# Mutating a nanobody against an HD-GYP domain protein

The target is an HD-GYP domain-containing protein from Chloroflexota.

Target sequence: MDTEFPATFDAMLANLTHALDGRDGSGANHGANVAELTVHLARALGIPESELIHYERGARLHDIGKVRVPETILLKPGSLTDQEFQIVRRHTTFGFEMLAPIELLRVAADIALAHHEHWDGSGYPRGLRGEAIPLPARVFAVVDVWDAVTSDRPYRGRWTRARAMEHIRALAGTQFDPKITRVFLEIIPDHFAME

Starting nanobody, numbered sequentially rather than by an antibody scheme: QVQLQESGGGSVQAGGSLRLSCVASGSPLSKYVNDWYRQAPGKQRELVAGILIGGVLTYGDFVKGRFTISRDNAKNTVYLQMDSLKPEDTAVYYCAAGLVGIYGIDAYYWGHGTQVTVSS

Predicted complex (target, then binder):
Amino acid sequence: MDTEFPATFDAMLANLTHALDGRDGSGANHGANVAELTVHLARALGIPESELIHYERGARLHDIGKVRVPETILLKPGSLTDQEFQIVRRHTTFGFEMLAPIELLRVAADIALAHHEHWDGSGYPRGLRGEAIPLPARVFAVVDVWDAVTSDRPYRGRWTRARAMEHIRALAGTQFDPKITRVFLEIIPDHFAME
Amino acid sequence: QVQLQESGGGSVQAGGSLRLSCVASGSPLSKYVNDWYRQAPGKQRELVAGILIGGVLTYGDFVKGRFTISRDNAKNTVYLQMDSLKPEDTAVYYCAAGLVGIYGIDAYYWGHGTQVTVSS
């Protein structure tokens, strides 16, 4: 029974991201949930099996830059001011700075930086539009919103899957890549029917 | 940030009608998912009706065509027309506006609620 470096590395990442889950009010299993679904979507889009580990890592690590956001802002009860939102948005650039030097995590760095870019250019931090947004970030963006609306929150219960699908469909071409959205909506019923 | 105030609740006999209004200030309702939720004593808050960003209307299964949601952008107001009311519709009704995933932090803004009581 030999310990492989890649398996040990991924186990370390999973432990780190589990320890960071819930720091911003998200659910305890957010990182694991989005990682699983991101890989499923990437595979359906034809991403080679050898590359899926990079999508998994990126999904788990997308919010790691939040460790550099002050807790007084990140955990603030109530709504954030515009200035506080600007500080929170930096988690994308902080995450990129933390991950980009690590060669095995360069795809994860792209996801961390760009996962809030919008297909129509209305996102952040750079206002990238369309295919200028890295493909892994476009893939993850759909999954991130799906997990948010299908998870319980302190202020609301989870949505039905049918309602979540209509919400995702309505954002195609604005927030989301329309081709990726179409594939997501095709696979999501089968994904949950097998669970 | 957006502030919401419900009105139009009250007491009505079974089979009657009420129209709830939710007036928003501070931001246009058209930027949000617009929902009506309800909560009866001892029960969890449940979705009654909503308007998604693309204009798609959604209704809770229990509505069965009895309620209609609409929005007047000029008045920044969302409405819930409730017809054929039943005693089990008795609850506090809440207006909500949601920015789901758009700013990287999910935000739902809630009104204070309006009581609807349906007597048999």

Every structure and binding outcome here is computed, and none is measured.

## 1. Glutamine in place of Asp35

The binder's Asp35, in CDR1, forms a salt bridge with target Arg163. If glutamine is introduced here, binding is predicted to weaken greatly. The mutant has no reliable pose, probably because a neutral amide cannot replace the charge pairing. The starting design remains the incumbent, the best so far.

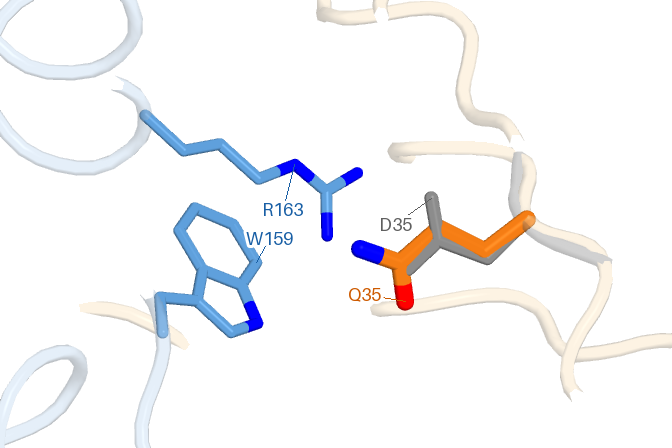
Gln35 (orange) in place of Asp35 (gray), laid onto the earlier pose beside target Trp159 and Arg163 (blue). Throughout, dashed lines are the polar contacts of just the one model drawn; some don't hold up in repeat predictions, and the text doesn't count them.

## 2. Leucine in place of Ile105

The binder's Ile105, in CDR3, rests against target Phe85. Leucine here likely favors complex formation, and this mutant becomes the incumbent. Leu105 meets the same ring, so the contacts do not explain the gain, though its different branching may fit more easily.

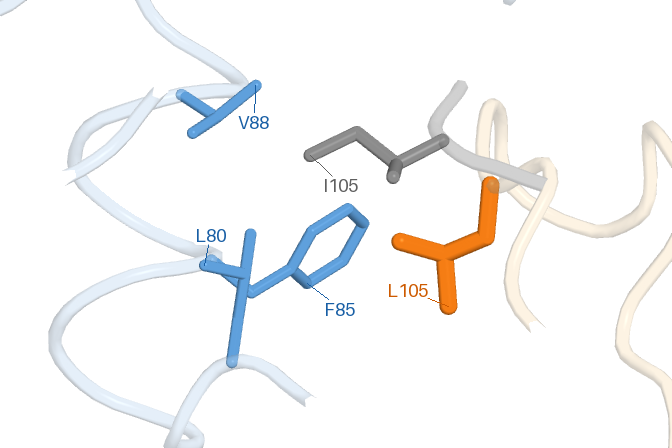
Leucine in place of Ile105, with target Leu80, Phe85 and Val88.

## 3. Tryptophan in place of Val100, serine in place of Tyr103

In CDR3, Val100 contacts target Val149 and Trp159 and makes a backbone hydrogen bond to His167. Binder Tyr103 lies against target His118. This mutant's predicted grip is tighter than before, and both mutations are carried forward.

Trp100 spans target Val145, Val149, Trp159 and His167, with a backbone hydrogen bond to Gln175, while binder Ser103 only grazes the surface. Binder Leu105 and Tyr109 gain contacts with target Leu74 and Phe85, respectively. The indole plausibly fills a largely hydrophobic pocket, although neither mutation is tested alone.

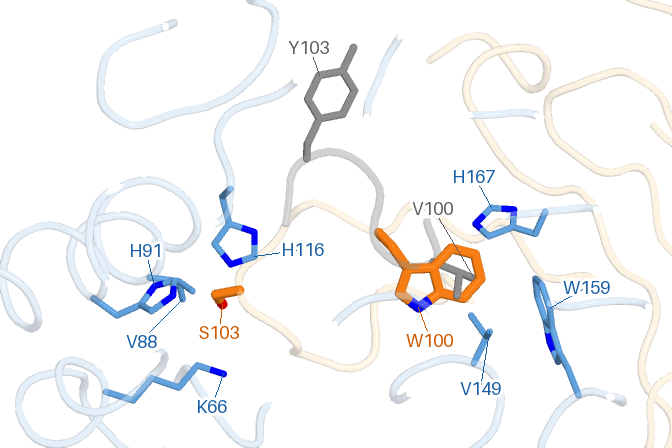
Tryptophan in place of Val100 and serine in place of Tyr103, with target Val88, His116, Val149, Trp159 and His167.

## 4. Tryptophan in place of Asp35, valine in place of both Trp100 and Ile102

Binder Asp35 pairs with target Arg163, Trp100 fills the pocket, and Ile102 brushes target His116 and Tyr124. These mutations within the binding region are predicted to strongly disfavor binding, so the incumbent stays. No dependable pose emerges, as might follow from losing both the salt bridge and the indole.

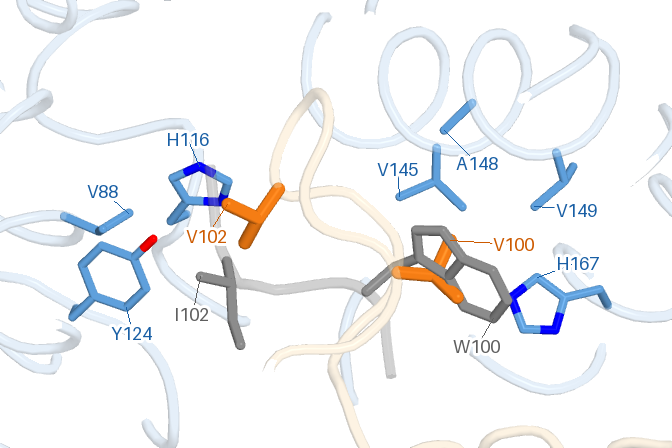
Valine in place of Trp100 and Ile102, with target His116, Tyr124, Val145, Val149 and His167.

## 5. Tyrosine in place of Ile53, phenylalanine in place of Tyr108, arginine in place of Tyr109

Ile53, in CDR2, touches target Leu171. In CDR3, Tyr108 leans on target Arg156 and hydrogen-bonds to Trp159, while Tyr109 covers target Ser79 and Phe85. In the prediction, this combination seems to hurt binding, and it is dropped.

Tyr53 adds target His167, but Phe108 trades the old contacts for a backbone hydrogen bond to target Ser79, and Arg109 hardly engages. Binder Val33, Trp100 and Trp110 also lose interactions. The missing hydroxyl at 108 may contribute.

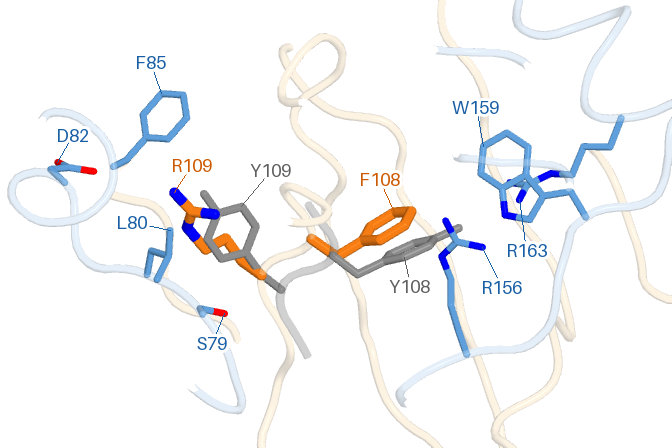
Phenylalanine in place of Tyr108 and arginine in place of Tyr109, with target Ser79, Phe85, Arg156 and Trp159.

## 6. Threonine in place of Asp35, tyrosine in place of Leu105

Binder Asp35 holds the salt bridge, and Leu105 now sits among target Asp24, Leu74 and Val88. If both mutations are introduced, binding is expected to weaken sharply, so neither is kept. The binder cannot be placed reliably. The lost charge could suffice to explain this, leaving the tyrosine's effect unclear.

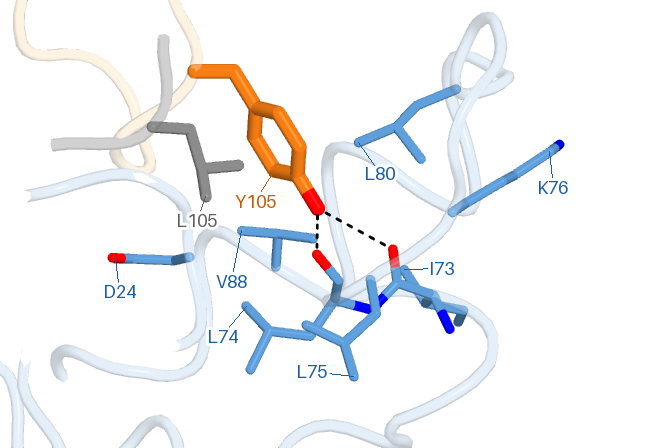
Tyrosine in place of Leu105, with target Asp24, Leu74, Leu80 and Val88.

## 7. Asparagine in place of Ser103, tryptophan in place of Tyr108

Binder Ser103 skims target Val88, His91, His116 and Tyr124, while Tyr108 engages target Arg156 and Trp159. The pair likely disfavors complex formation by a wide margin and is discarded.

Asn103 reaches target Phe85, and Trp108 touches target Trp159 without the hydrogen bond. Binder Trp100 gains target Arg156 but loses Val145 and Gln175, suggesting that the added bulk shifts CDR3.

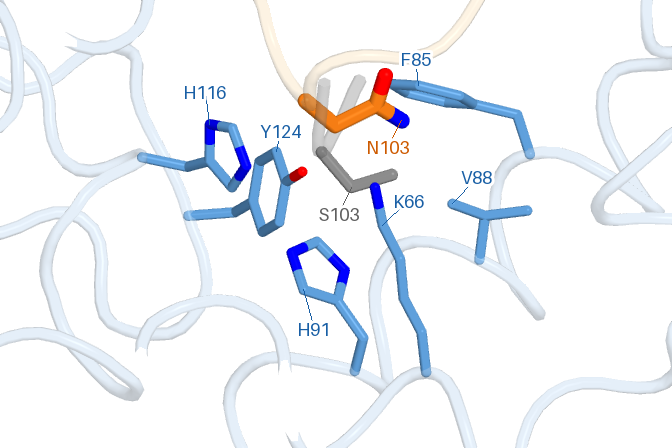
Asparagine in place of Ser103, with target Phe85, Val88, His91, His116 and Tyr124.

## 8. Leucine in place of both Val56 and Trp100, serine in place of Tyr108

Val56, in CDR2, just reaches target Glu166. Binder Trp100 occupies the pocket, and Tyr108 holds target Arg156 and Trp159. The modelled grip is far looser than before, and the incumbent stands.

Leu56 settles against Glu166, but Leu100 retains only target Trp159, and Ser108 makes no lasting contact. Removing both aromatic side chains probably leaves the interface underfilled.

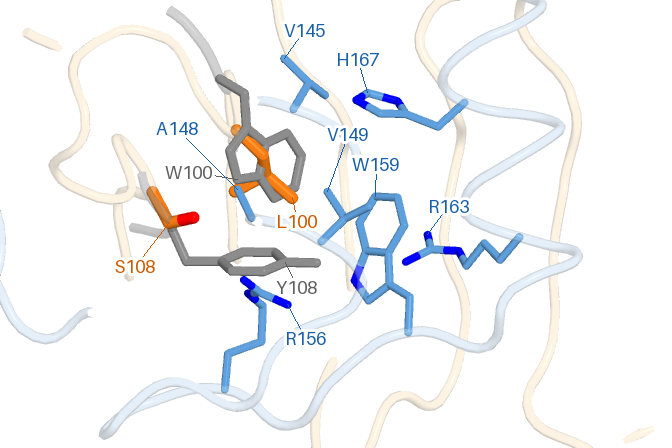
Leucine in place of Trp100 and serine in place of Tyr108, with target Val145, Val149, Arg156 and Trp159.

## 9. Proline in place of both Ile102 and Leu105, isoleucine in place of Tyr109

Binder Ile102 brushes target His116 and Tyr124, Leu105 meets target Asp24, Leu74 and Val88, and Tyr109 covers target Ser79 and Phe85. These mutations within CDR3 are predicted to disfavor binding and are not kept. Pro105 loses steady contact, while Pro102 and Ile109 touch only lightly. Lost packing and a constrained backbone may both matter.

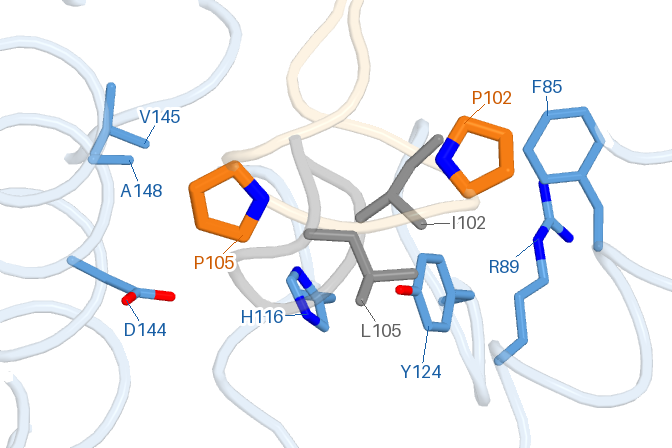
Proline in place of Ile102 and Leu105, with the old binder laid onto the new pose near target Phe85, His116 and Tyr124.

## 10. Asparagine in place of Leu52, phenylalanine in place of Leu105

Leu52, in CDR2, lies across target Trp159, Arg163 and Glu166, and binder Leu105 meets target Asp24, Leu74 and Val88. By computation, the pair seems to hurt binding badly, so the incumbent stays.

Asn52 exchanges that packing for a hydrogen bond to the Glu166 backbone, and Phe105 contacts target Leu80 and Val88. Binder Thr58 loses its hydrogen bond to Arg163. One polar bond is probably poor compensation for leucine's nonpolar surface.

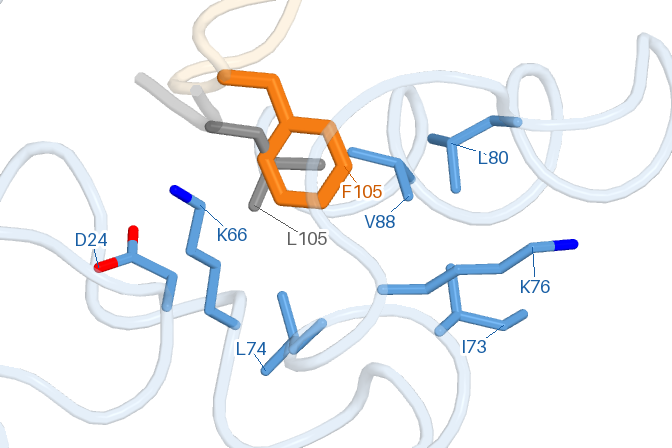
Phenylalanine in place of Leu105, with target Asp24, Leu74, Leu80 and Val88.

## 11. Glutamate in place of both Asp35 and Ser103, glutamine in place of Tyr109

Binder Asp35 pairs with target Arg163, Ser103 makes only glancing contacts, and Tyr109 covers target Ser79 and Phe85. If these mutations are introduced, predicted binding falls steeply, and they are dropped. No trustworthy pose results. Glutamate keeps the charge at 35 but may be too long, though either accompanying mutation could be responsible.

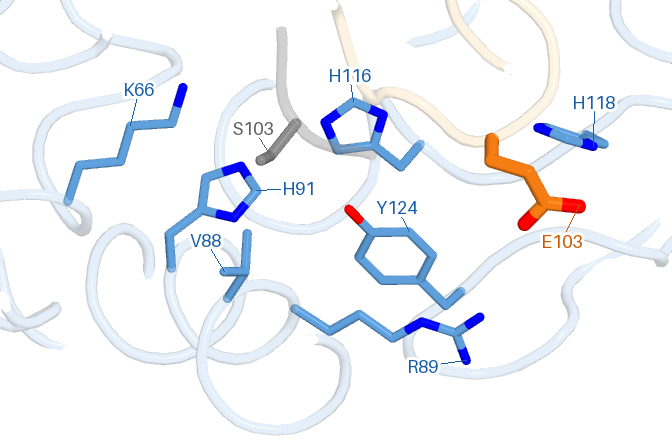
Glutamate in place of Ser103, laid onto the earlier pose near target Lys66, Val88, His91 and His116.

## 12. Serine in place of Ile102

Binder Ile102 lightly touches target His116 and Tyr124. Serine here likely disfavors complex formation strongly, leaving the incumbent unchanged. Ser102 gains a backbone hydrogen bond to Tyr124, but binder Tyr108 comes away from target Arg156. In this sequence, the loop may pay for the new bond by shifting elsewhere.

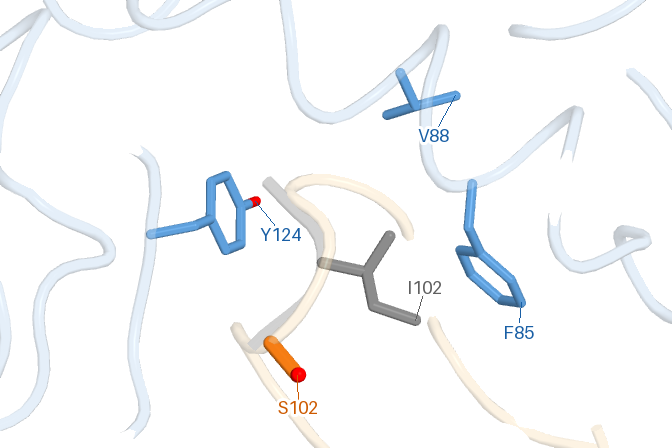
Serine in place of Ile102, with target Phe85, Val88 and Tyr124.

## 13. Glycine in place of Ala107

Ala107, in CDR3, has no persistent contact with the target. The glycine mutant's predicted grip is looser than before, so the incumbent holds. Gly107 makes no steady contact either. Contacts therefore offer no explanation, although extra loop flexibility could carry a cost.

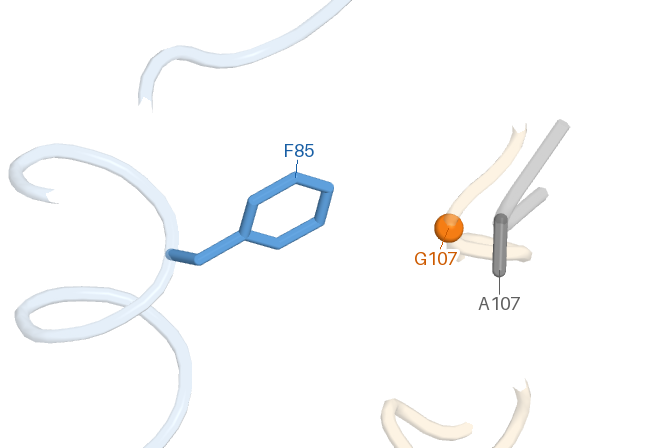
Glycine in place of Ala107, with target Phe85.

## 14. Threonine in place of Ile53, serine in place of Ile102, glycine in place of Ala107

Binder Ile53 touches target Leu171, Ile102 brushes target His116 and Tyr124, and Ala107 has no steady partner. Together, these mutations within the binding region are predicted to favor binding, making this mutant the incumbent.

Thr53 keeps Leu171, Ser102 grazes target Arg89, His116, His118 and Tyr124, and Gly107 stays unengaged. Binder Tyr109 loses target Ser79. None of this explains the gain. Since Ser102 and Gly107 each fare worse alone, the mutations appear to depend on one another, perhaps through loop shape.

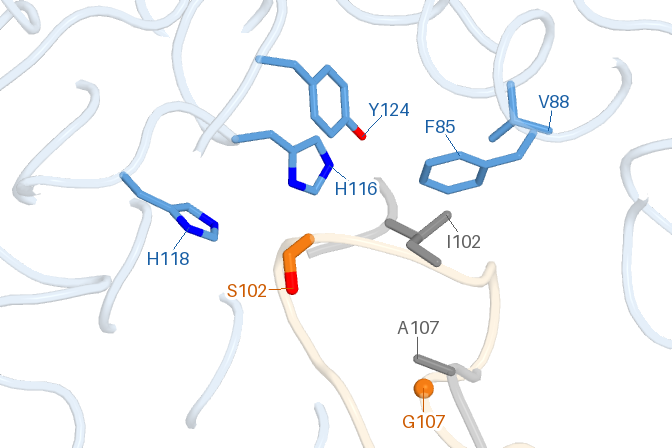
Serine in place of Ile102 and glycine in place of Ala107, with target Phe85, His116, His118 and Tyr124.

## 15. Threonine in place of Leu52

Binder Leu52 now contacts target Trp159, Arg163, Glu166 and His167. Threonine seems to hurt predicted binding severely and is rejected. Thr52 holds none of these contacts, and binder Thr53, Thr58 and Gly101 lose interactions, although Val56 and Trp100 gain some. A shorter, more polar side chain apparently cannot span this patch.

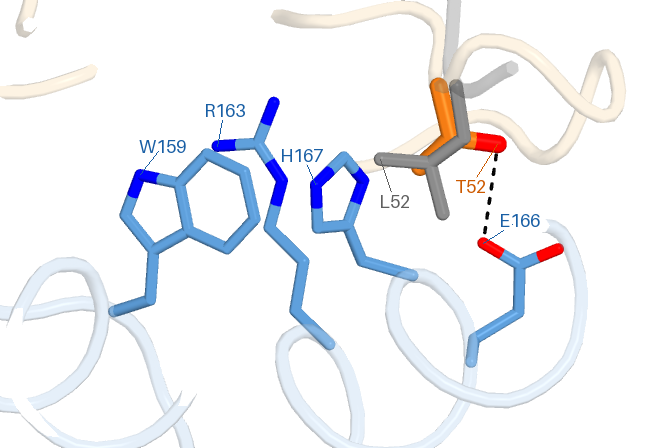
Threonine in place of Leu52, with target Trp159, Arg163, Glu166 and His167.

## 16. Alanine in place of Gly107

Binder Gly107 has no stable partner on the target. If alanine is restored, binding is predicted to weaken greatly, so glycine stays. Ala107 also lacks steady contacts. The preference has reversed with Thr53 and Ser102 present, possibly because the loop now needs a backbone conformation that glycine adopts more readily.

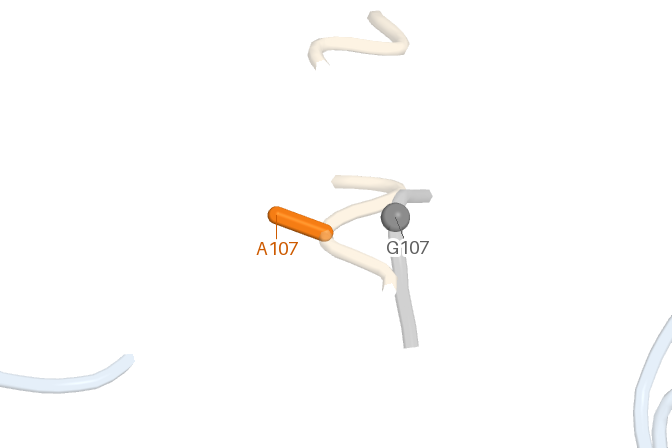
Alanine in place of Gly107, with no target residue near enough to draw.

## 17. Serine in place of Asp35, isoleucine in place of Leu52, tyrosine in place of Leu105

Binder Asp35 and Leu52 both engage the patch around target Arg163, while Leu105 rests on target Val88. This combination likely disfavors complex formation heavily and is set aside. Its pose is too uncertain to read, but the result fits every earlier removal of the aspartate.

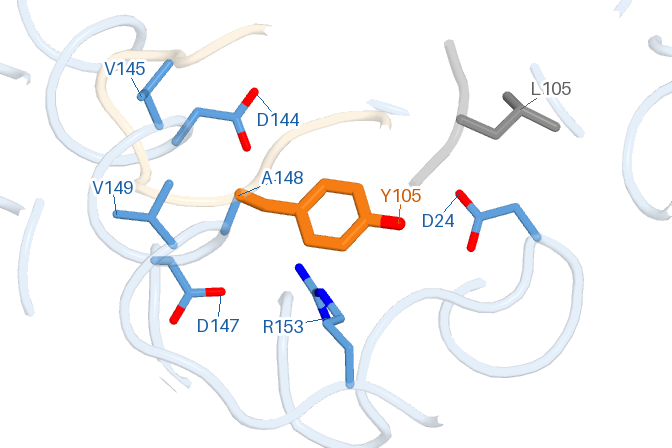
Tyrosine in place of Leu105, laid onto the earlier pose, with target Asp24, Asp144, Ala148 and Arg153.

## 18. Alanine in place of Leu52, isoleucine in place of Val56, phenylalanine in place of Tyr108

Binder Leu52 spans target Trp159, Arg163, Glu166 and His167, Val56 grazes target Glu166, and Tyr108 holds target Arg156 and Trp159. The computed grip is much looser than before, and the incumbent remains. No reliable pose is found. Losing leucine's reach and tyrosine's hydroxyl are plausible causes that cannot be separated here.

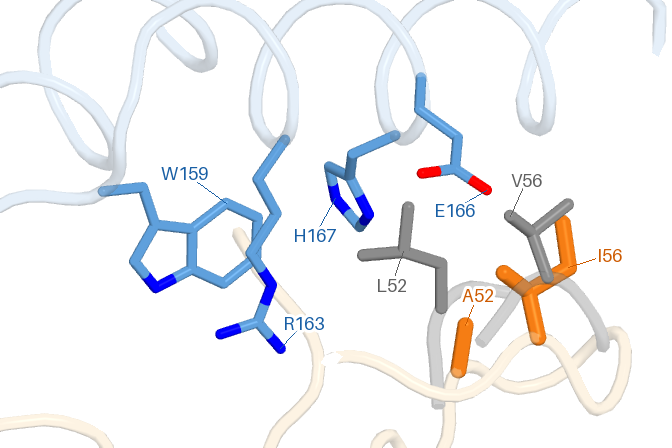
Alanine in place of Leu52 and isoleucine in place of Val56, with target Trp159, Arg163, Glu166 and His167.

## What the predictions favor

The best design is mutant 14: QVQLQESGGGSVQAGGSLRLSCVASGSPLSKYVNDWYRQAPGKQRELVAGILTGGVLTYGDFVKGRFTISRDNAKNTVYLQMDSLKPEDTAVYYCAAGLWGSSGLDGYYWGHGTQVTVSS

It carries the new residues Thr53, Trp100, Ser102, Ser103, Leu105 and Gly107. Its interface is confidently modelled, and its predicted binding is far better than the starting design's.

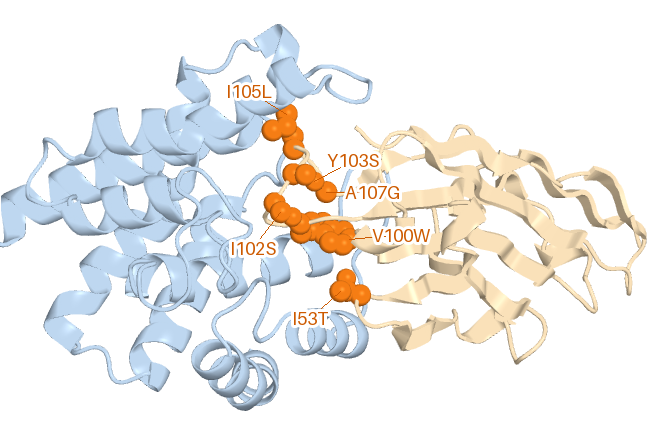
The final complex, with the target pale blue, the binder pale orange and the mutated side chains as orange spheres.

The predictions favor a binder that surrounds target Arg163 and Trp159. Aspartate at 35 supplies the salt bridge, leucine at 52 the nonpolar packing, and Thr58 a hydrogen bond. Tyrosine at 108 offers both a ring against target Arg156 and a hydrogen bond to Trp159.

Elsewhere in CDR3, they favor a large aromatic at 100, where tryptophan contacts target Val145, Ala148, Val149, Trp159 and His167. In the final model, a small serine at 103 and a leucine at 105 meet target Phe85 and Val88, respectively. Serine at 102 and glycine at 107 are favored only together, in a design that also has Thr53.

The predictions argue against replacing Asp35, Leu52 or Tyr108, shrinking Trp100, or putting an aromatic residue or proline at 105. Single mutations support this for positions 35 and 52, while the other warnings rest on combined mutations and are less certain.